# Minibinder mutations against a bacterial transposase domain

The target is a bacterial transposase IS200-like domain-containing protein.

Target sequence: MAVRYKYFISNQTYFITFTILGWKYVFTEDKYCNLIYKWFDYMRNKYGNKIYGYVIMPNHAHFLIKLSEKSPVISRLIQNAKRFLAYQIVALLKEDNKTDLLKFFSDNACARTGAKHKIFEDRFDDLLIRSDKFFLQKLKYIHDNPCAKHWRLADNIVDYKYSSAANYERGEGYYKIDMPEY

Starting binder sequence: MTDKERLVFILYYRAYRIQDAQAAGAGNDEELQRLIEQAKREAAETGSSVFRKLFDEVLDFLSSDGSDDLFD

Here is the predicted structure of the unmutated complex.
Amino acid sequence: MAVRYKYFISNQTYFITFTILGWKYVFTEDKYCNLIYKWFDYMRNKYGNKIYGYVIMPNHAHFLIKLSEKSPVISRLIQNAKRFLAYQIVALLKEDNKTDLLKFFSDNACARTGAKHKIFEDRFDDLLIRSDKFFLQKLKYIHDNPCAKHWRLADNIVDYKYSSAANYERGEGYYKIDMPEY
Amino acid sequence: MTDKERLVFILYYRAYRIQDAQAAGAGNDEELQRLIEQAKREAAETGSSVFRKLFDEVLDFLSSDGSDDLFD
């Protein structure tokens, strides 16, 4: 029996989507987007997880993340991330006097959980990457998102600041990522 | 992963993007062929014969059907 080839994407790589409740615009400037990078730093340092790609859109974000053996399972990783991000987002919204957004998020909070605000949609957040082709398809989807007709946040994918597109195309982007390992 | 191996992956990703754009009528056949040839040269220089063969086979598969038959 012959192995035809090795995948450059190992197992435990996930495509992850976080969507802001009601599609509200939250990630509209550096300090809000930097919360995502703070979460990236935390899980890379604590668990050795790898960030293979990302985009932060005003109302949602996509990630390609490989979980290390030290990582919590994907469901717990996401739960912890959303909890951290929600707390930090609320703090920034209060600092910025975003009272309409705070009311919206507060009005949708579930009293049984004890949370005073609901920030994220309850959705299917993760897909296991099962092949190099699927990885490439999702990476392209992530990088093309800001230039889509509906968004038009940049003329060229490498010009959108909050994306890994420049990391791949130019070797350097706003946030330093991990390249896929063979 | 060596710097050469990263370069080969990046060239492969660029080639994938061009071939996907060709399916939507916006491609550039000459640029796609140049990228495939560059990726093959760089893969041959990696120093791992298994890695070079695997990447050569993937790149050849990607290029063999033209723009309309990318990986499913």

The structures and binding effects described here, however plausible, are computed predictions rather than measurements.

## Candidate 1: R17Q/D72G

What happens when the binder gives up charges at positions 17 and 72?

Prediction: R17Q/D72G ranks lower than the starting design. R17, on the binder's first helix, forms a salt bridge with target D144, while the terminal D72 has no stable contact. The mutant cannot be placed reliably on the target, plausibly because neutral glutamine cannot replace the charge pairing.

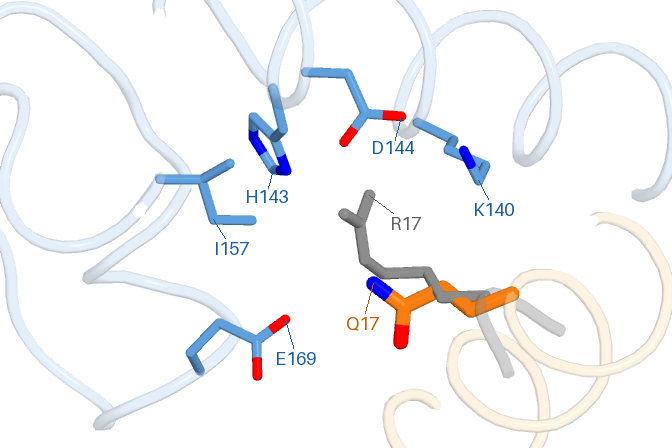
R17Q near target K140, H143 and D144, with the old side chain gray, the new one orange and target residues blue. The close-ups each come from a single predicted structure, whose polar contacts are dashed; only those that persist from model to model count as bonds in the text.

## Candidate 2: Y13T/L54A

How do smaller side chains fare at binder positions 13 and 54?

Prediction: Y13T/L54A is predicted to impair binding. Y13, on the first helix, lies against target L136, L139, K140, H143 and Y168 and hydrogen-bonds to H143. L54, on the third helix, only grazes the target. No dependable complex emerges, and the likelier cause is that threonine is too short to fill the tyrosine's place.

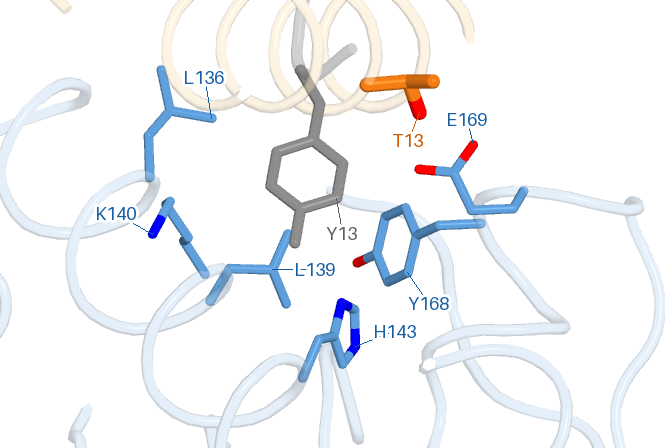
Y13T overlaid on the earlier pose, among target L136, L139, K140, H143 and Y168.

## Candidate 3: T2R/K53R

What does arginine do at binder positions 2 and 53?

Prediction: T2R/K53R ranks higher and becomes the best design so far. Neither position, on the first and third helices respectively, holds a steady contact before or after. The binder shifts, with M1 leaving target P180 and Y12 leaving target L136. These contacts do not explain the gain.

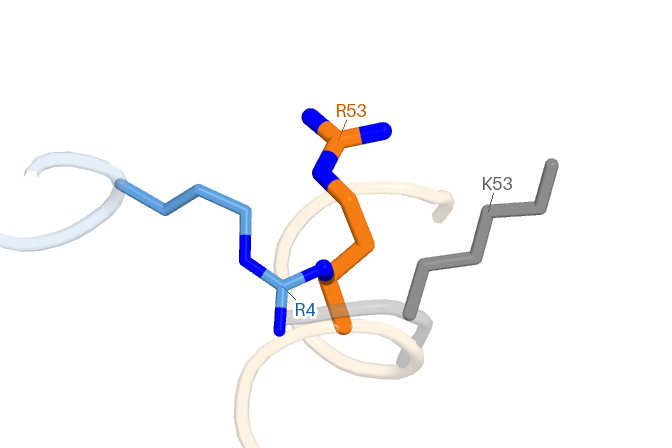
K53R near target R4, with the old binder overlaid on the new pose.

## Candidate 4: R14S/D72N

What follows when binder R14 and D72 become neutral and polar?

Prediction: R14S/D72N gives a predicted loss against the best design so far. R14, on the first helix, forms a salt bridge with target E169 and a hydrogen bond to its backbone, while D72 has no lasting partner. Serine lacks arginine's reach and charge, but the mutant's placement is uncertain and neither mutation can be singled out.

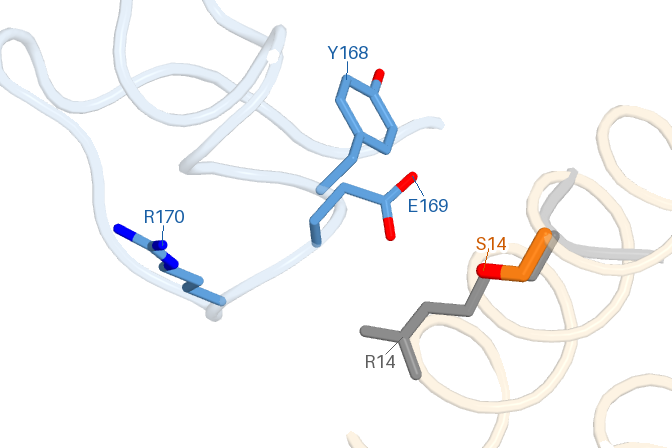
R14S beside target Y168, E169 and R170.

## Candidate 5: R2H/D72Y

Do aromatic rings near the binder's two ends make a difference?

Prediction: R2H/D72Y ranks about the same and is not kept. The binder shifts, but neither the old nor the new residues engage the target consistently, which fits the unchanged ranking.

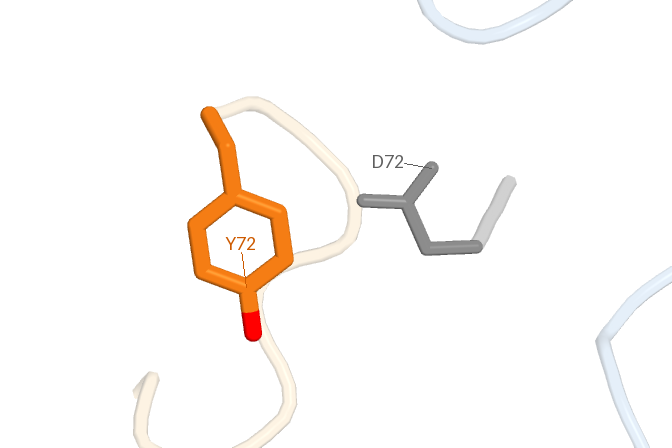
D72Y with the old binder overlaid on the new pose and no target residue close enough to draw.

## Candidate 6: R6D/Y13L/E57Y/F71Q

How does the binder respond to mutations across its first helix, third helix and tail?

Prediction: R6D/Y13L/E57Y/F71Q ranks far lower. Beforehand, R6 rests on target M179, E57 on target Y5, and F71 on target D132, K133 and L136. Leucine cannot make Y13's hydrogen bond to target H143, and glutamine replaces F71's nonpolar ring with a polar group. No reliable binding geometry remains, perhaps because several patches are disturbed together.

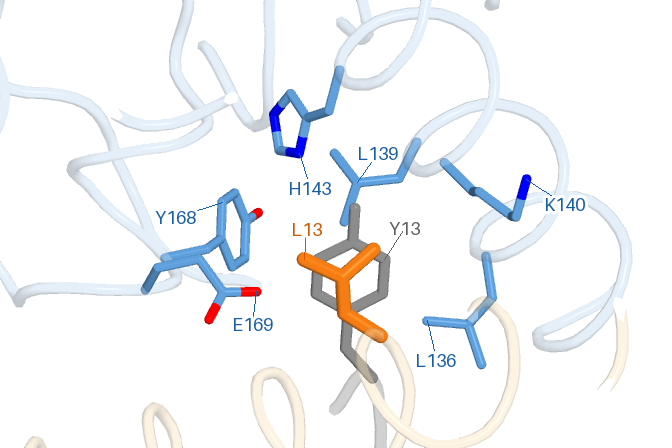
Y13L among target L136, L139, K140, H143 and Y168.

## Candidate 7: F9I/R14V/Y16I/E57I

What is the effect of branched, nonpolar side chains at these helical binder positions?

Prediction: F9I/R14V/Y16I/E57I brings a large predicted loss. F9 occupies a hydrophobic patch formed by target F8, F135, L136, L139, Y168 and P180, and Y16 lies along target L136, Q137 and K140. R14 and E57 meet target E169 and Y5, respectively. The mutant has no trustworthy placement. Lost aromatic surface could contribute, as could side chains that branch close to a helical backbone, but the causes are not separable.

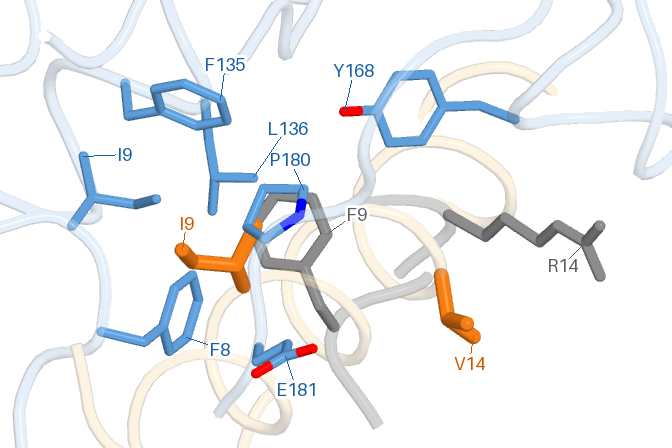
F9I and R14V overlaid on the earlier pose, with target F8, F135, L136, Y168 and P180.

## Candidate 8: R17H/L54I

What changes with histidine at binder position 17 and isoleucine at 54?

Prediction: R17H/L54I is predicted to impair binding severely. R17 leans on target K140 while pairing with D144, and L54 touches target Y5 and Y182. The new contacts cannot be assigned with confidence. Histidine is shorter than arginine and mostly uncharged, so, as with R17Q, a missing salt bridge is a reasonable suspect, although L54I may contribute.

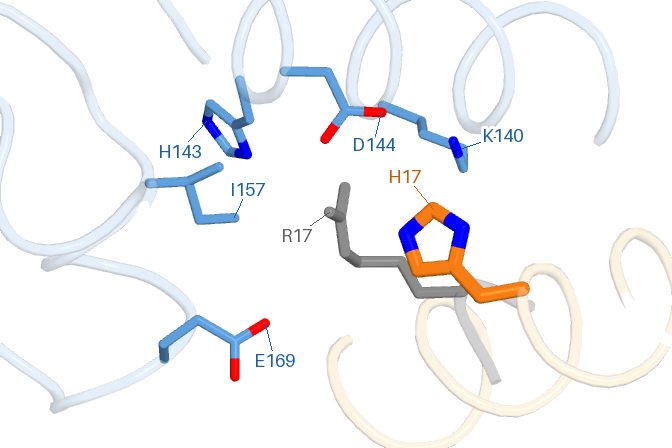
R17H near target K140, H143 and D144.

## Candidate 9: R14S/L54A

How do the binder mutations R14S and L54A behave together?

Prediction: R14S/L54A leaves the ranking essentially unchanged and is not carried forward. S14 loses the links to target E169. A54 lets go of target Y5 but retains Y182, which binder F51 now also touches. The E169 salt bridge therefore looks dispensable, and neither mutation alone seems enough to explain the losses in candidates 2 and 4.

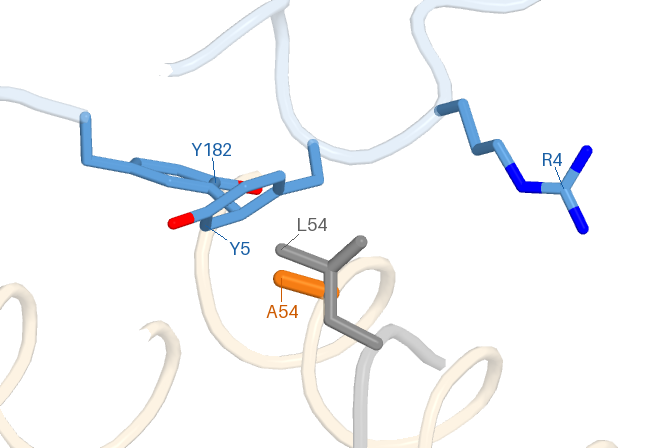
L54A beside target R4, Y5 and Y182.

## Candidate 10: M1S/E5Q/V8L

What comes of altering the binder's first residue and the start of its first helix?

Prediction: M1S/E5Q/V8L is predicted to improve binding and becomes the best design so far. E5 sits near target E181, another negative charge. Q5 removes that clash of charges while staying against target Y182. Position 8 trades target Y182 for F8 as valine becomes leucine, and position 1 stays unengaged. Reduced repulsion and longer nonpolar reach may both help.

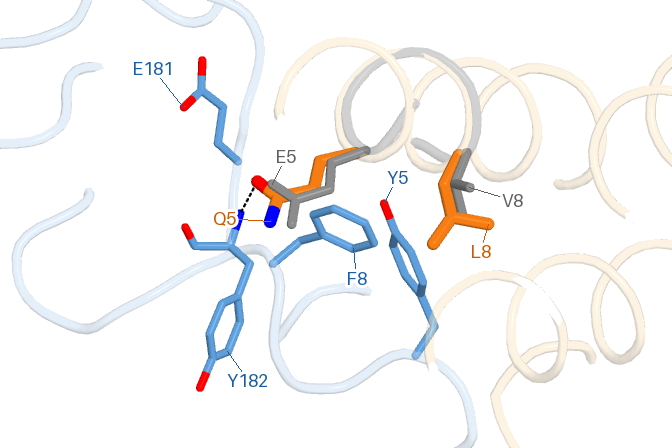
E5Q and V8L with target Y5, F8, E181 and Y182.

## Candidate 11: F9I/Y12W/S63R/L70M

What if binder position 9 shrinks and position 12 grows, alongside mutations at 63 and 70?

Prediction: F9I/Y12W/S63R/L70M ranks higher, and all four mutations are kept. I9 retains only target F8 and P180 from the phenylalanine's patch. Whereas Y12 merely brushes target R4 and L136, W12 settles against target Y7 and F8. R63 in the third helix and M70 in the tail make no persistent contact. The broader tryptophan ring may compensate for the smaller I9, and F9I, part of the loss in candidate 7, is tolerated in this setting.

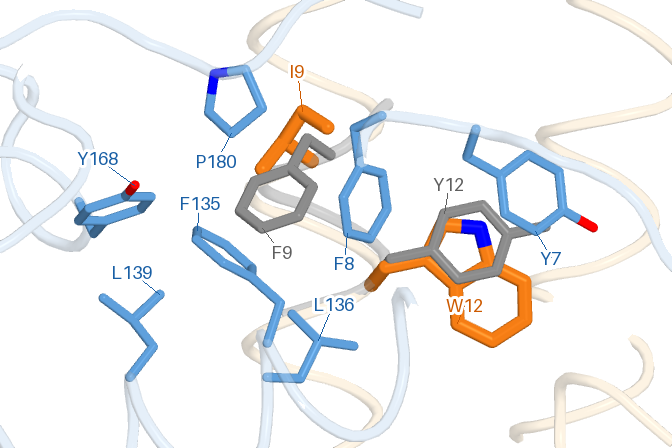
F9I and Y12W with target Y7, F8, L136 and P180.

## Candidate 12: I10A/D29E

How does the binder fare with a shorter residue 10 and a longer residue 29?

Prediction: I10A/D29E yields a predicted gain and becomes the best design so far. Position 10 only skims target Y168 before and after, and position 29, on the second helix, has no steady partner. Elsewhere, W12 gains contact with target R4 and a hydrogen bond to target Y182, whose backbone now also bonds to binder Q5. R14 loses its links to target E169. Any benefit therefore seems indirect, perhaps a better fit around the target's last residue.

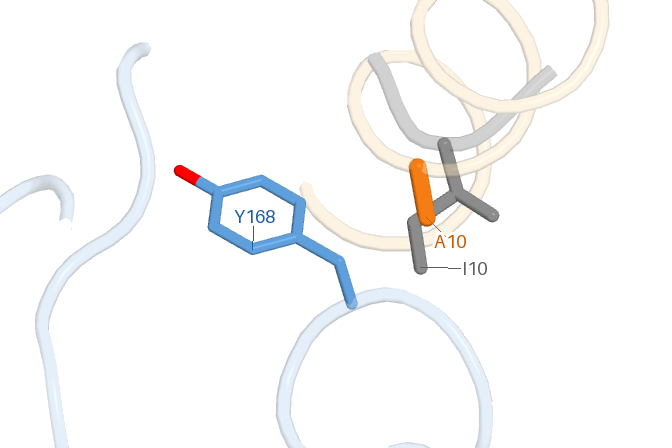
I10A beside target Y168.

## Candidate 13: R6S/Y13F/R17A/D68E

What happens when the binder sheds two arginines and a hydroxyl and lengthens an acidic tail residue?

Prediction: A large predicted loss follows R6S/Y13F/R17A/D68E. Phenylalanine keeps Y13's ring but cannot hydrogen-bond to target H143, and alanine cannot reproduce R17's salt bridge to target D144. R6's contact with target M179 and D68's salt bridge with target K133 are also at stake. The complex is too uncertain to interpret, though missing polar interactions are a plausible cause.

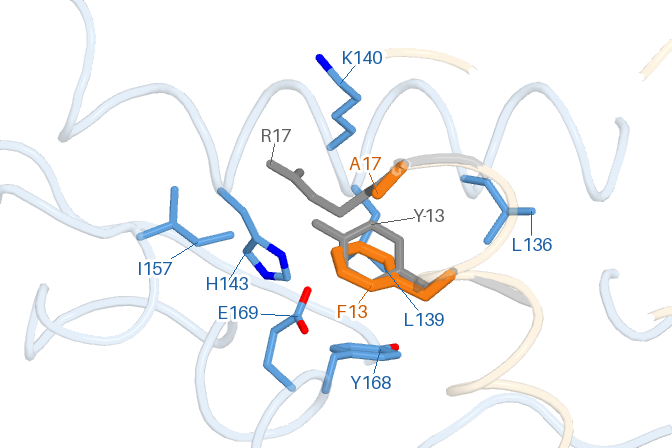
Y13F and R17A overlaid on the earlier pose, with target L136, K140, H143 and Y168.

## Candidate 14: W12H/Y13L/D72N

How do histidine and leucine compare with the binder's neighboring W12 and Y13, when D72 also changes?

Prediction: W12H/Y13L/D72N ranks far lower. H12 touches target L136 in place of R4, F8 and Y182. L13 keeps target L136, L139 and K140 but loses H143 and Y168, while position 72 remains free. The binder shifts, and Q5 and R6 gain hydrogen bonds to the target backbone, but L8, I9 and D20 lose packing against target Y182, F8 and K140, respectively. The large aromatics thus appear to help seat the whole helix.

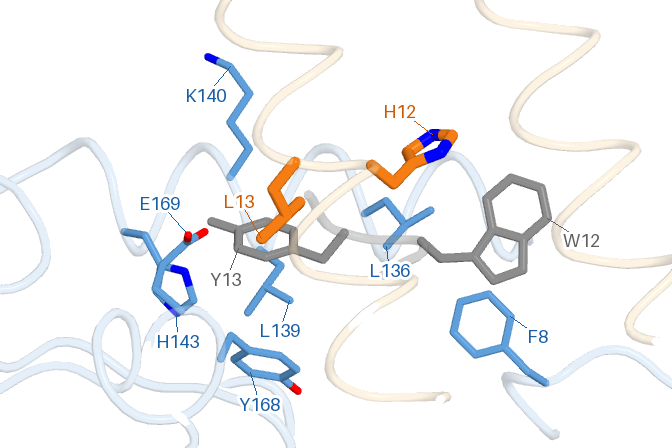
Y13L and W12H with target F8, L136, K140, H143 and Y168.

## Candidate 15: Q5N/R14M/E57D

What results from shortening binder residues 5 and 57 and placing methionine at 14?

Prediction: Q5N/R14M/E57D is predicted to impair binding. D57 still touches target R4 and Y5 and bonds to the Y5 backbone, but lacks E57's salt bridge to R4. N5 adds a hydrogen bond to the backbone of target P180 while losing packing against Y182. Binder M14 and N28 engage target E169, yet Y13 slips from target L136 and K140, and V50 from target Y5. Shorter reach may cost more than the new contacts repay.

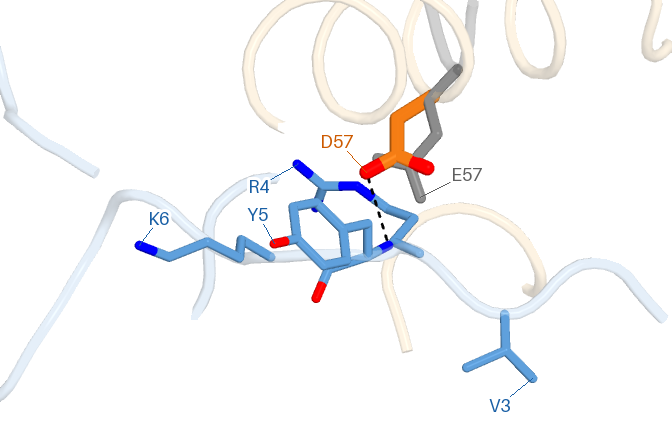
E57D beside target V3, R4, Y5 and K6.

## Candidate 16: L8Y/R17K/E57Y/F71N

What do two new tyrosines, a lysine and an asparagine do for the binder?

Prediction: L8Y/R17K/E57Y/F71N ranks far lower. L8 fits against target Y182, where tyrosine may be too bulky. K17 keeps R17's charge but lacks its forked tip for pairing with target D144. Y57 has no charge to offer target R4, and N71 lacks the ring that covers target D132, K133 and L136. With no credible bound arrangement, any of these could be responsible.

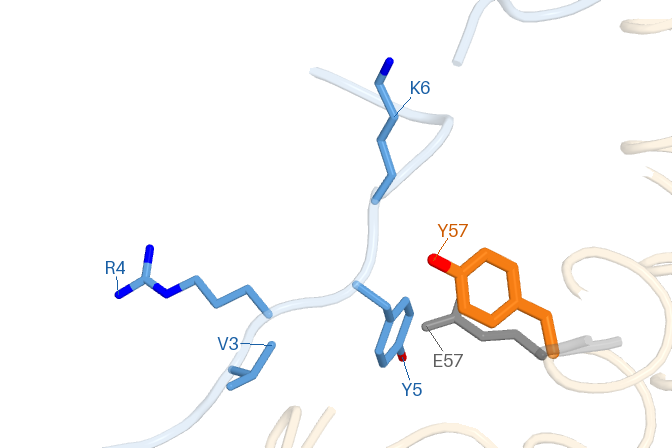
E57Y beside target V3, R4, Y5 and K6.

## The final design: M1S/T2R/E5Q/V8L/F9I/I10A/Y12W/D29E/K53R/S63R/L70M

The best design overall is candidate 12, which inherits the mutations of candidates 3, 10 and 11. It ranks far higher than the starting design, and its interface is predicted with confidence.

Final binder sequence: SRDKQRLLIALWYRAYRIQDAQAAGAGNEEELQRLIEQAKREAAETGSSVFRRLFDEVLDFLRSDGSDDMFD

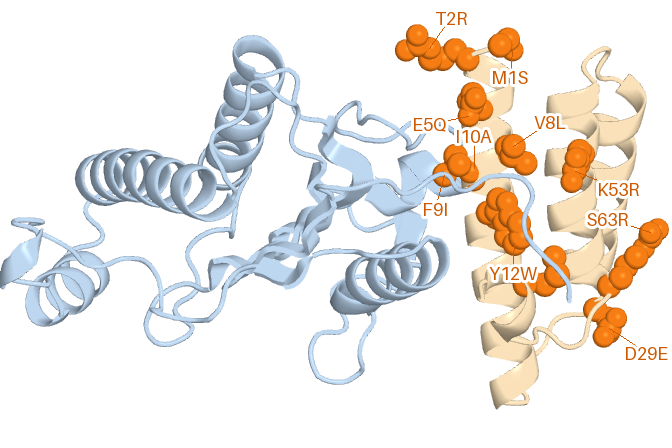
The whole final complex, with the target pale blue, the binder pale orange and side chains that differ from the start as orange spheres.

## What this target wants from a binder

The predictions favor a first helix with an aromatic center. Binder Y13 lies among target L136, L139, K140 and Y168 and hydrogen-bonds to H143. W12 reaches target R4, F8 and Y182, and Y16 covers target L136, Q137 and K140. Nonpolar L8 and I9 extend this surface toward target Y182.

Around that center, the favored design matches charges: binder R17 with target D144, D20 with target K140, and R2 with target E181. Neutral glutamine at binder position 5 avoids placing an acid beside E181, and R6 rests on target M179. On the third helix, E57 reaches target R4 while V50, R53 and L54 gather around target Y5. In the tail, acidic D68 and aromatic F71 both meet target K133.

The predictions argue against replacing binder Y13, R17, E57 or F71. Every candidate that does so ranks lower, even with conservative substitutions, though always alongside other mutations. There appears to be more freedom at binder positions 9, 10, 14 and 54, which accept smaller side chains in some combinations.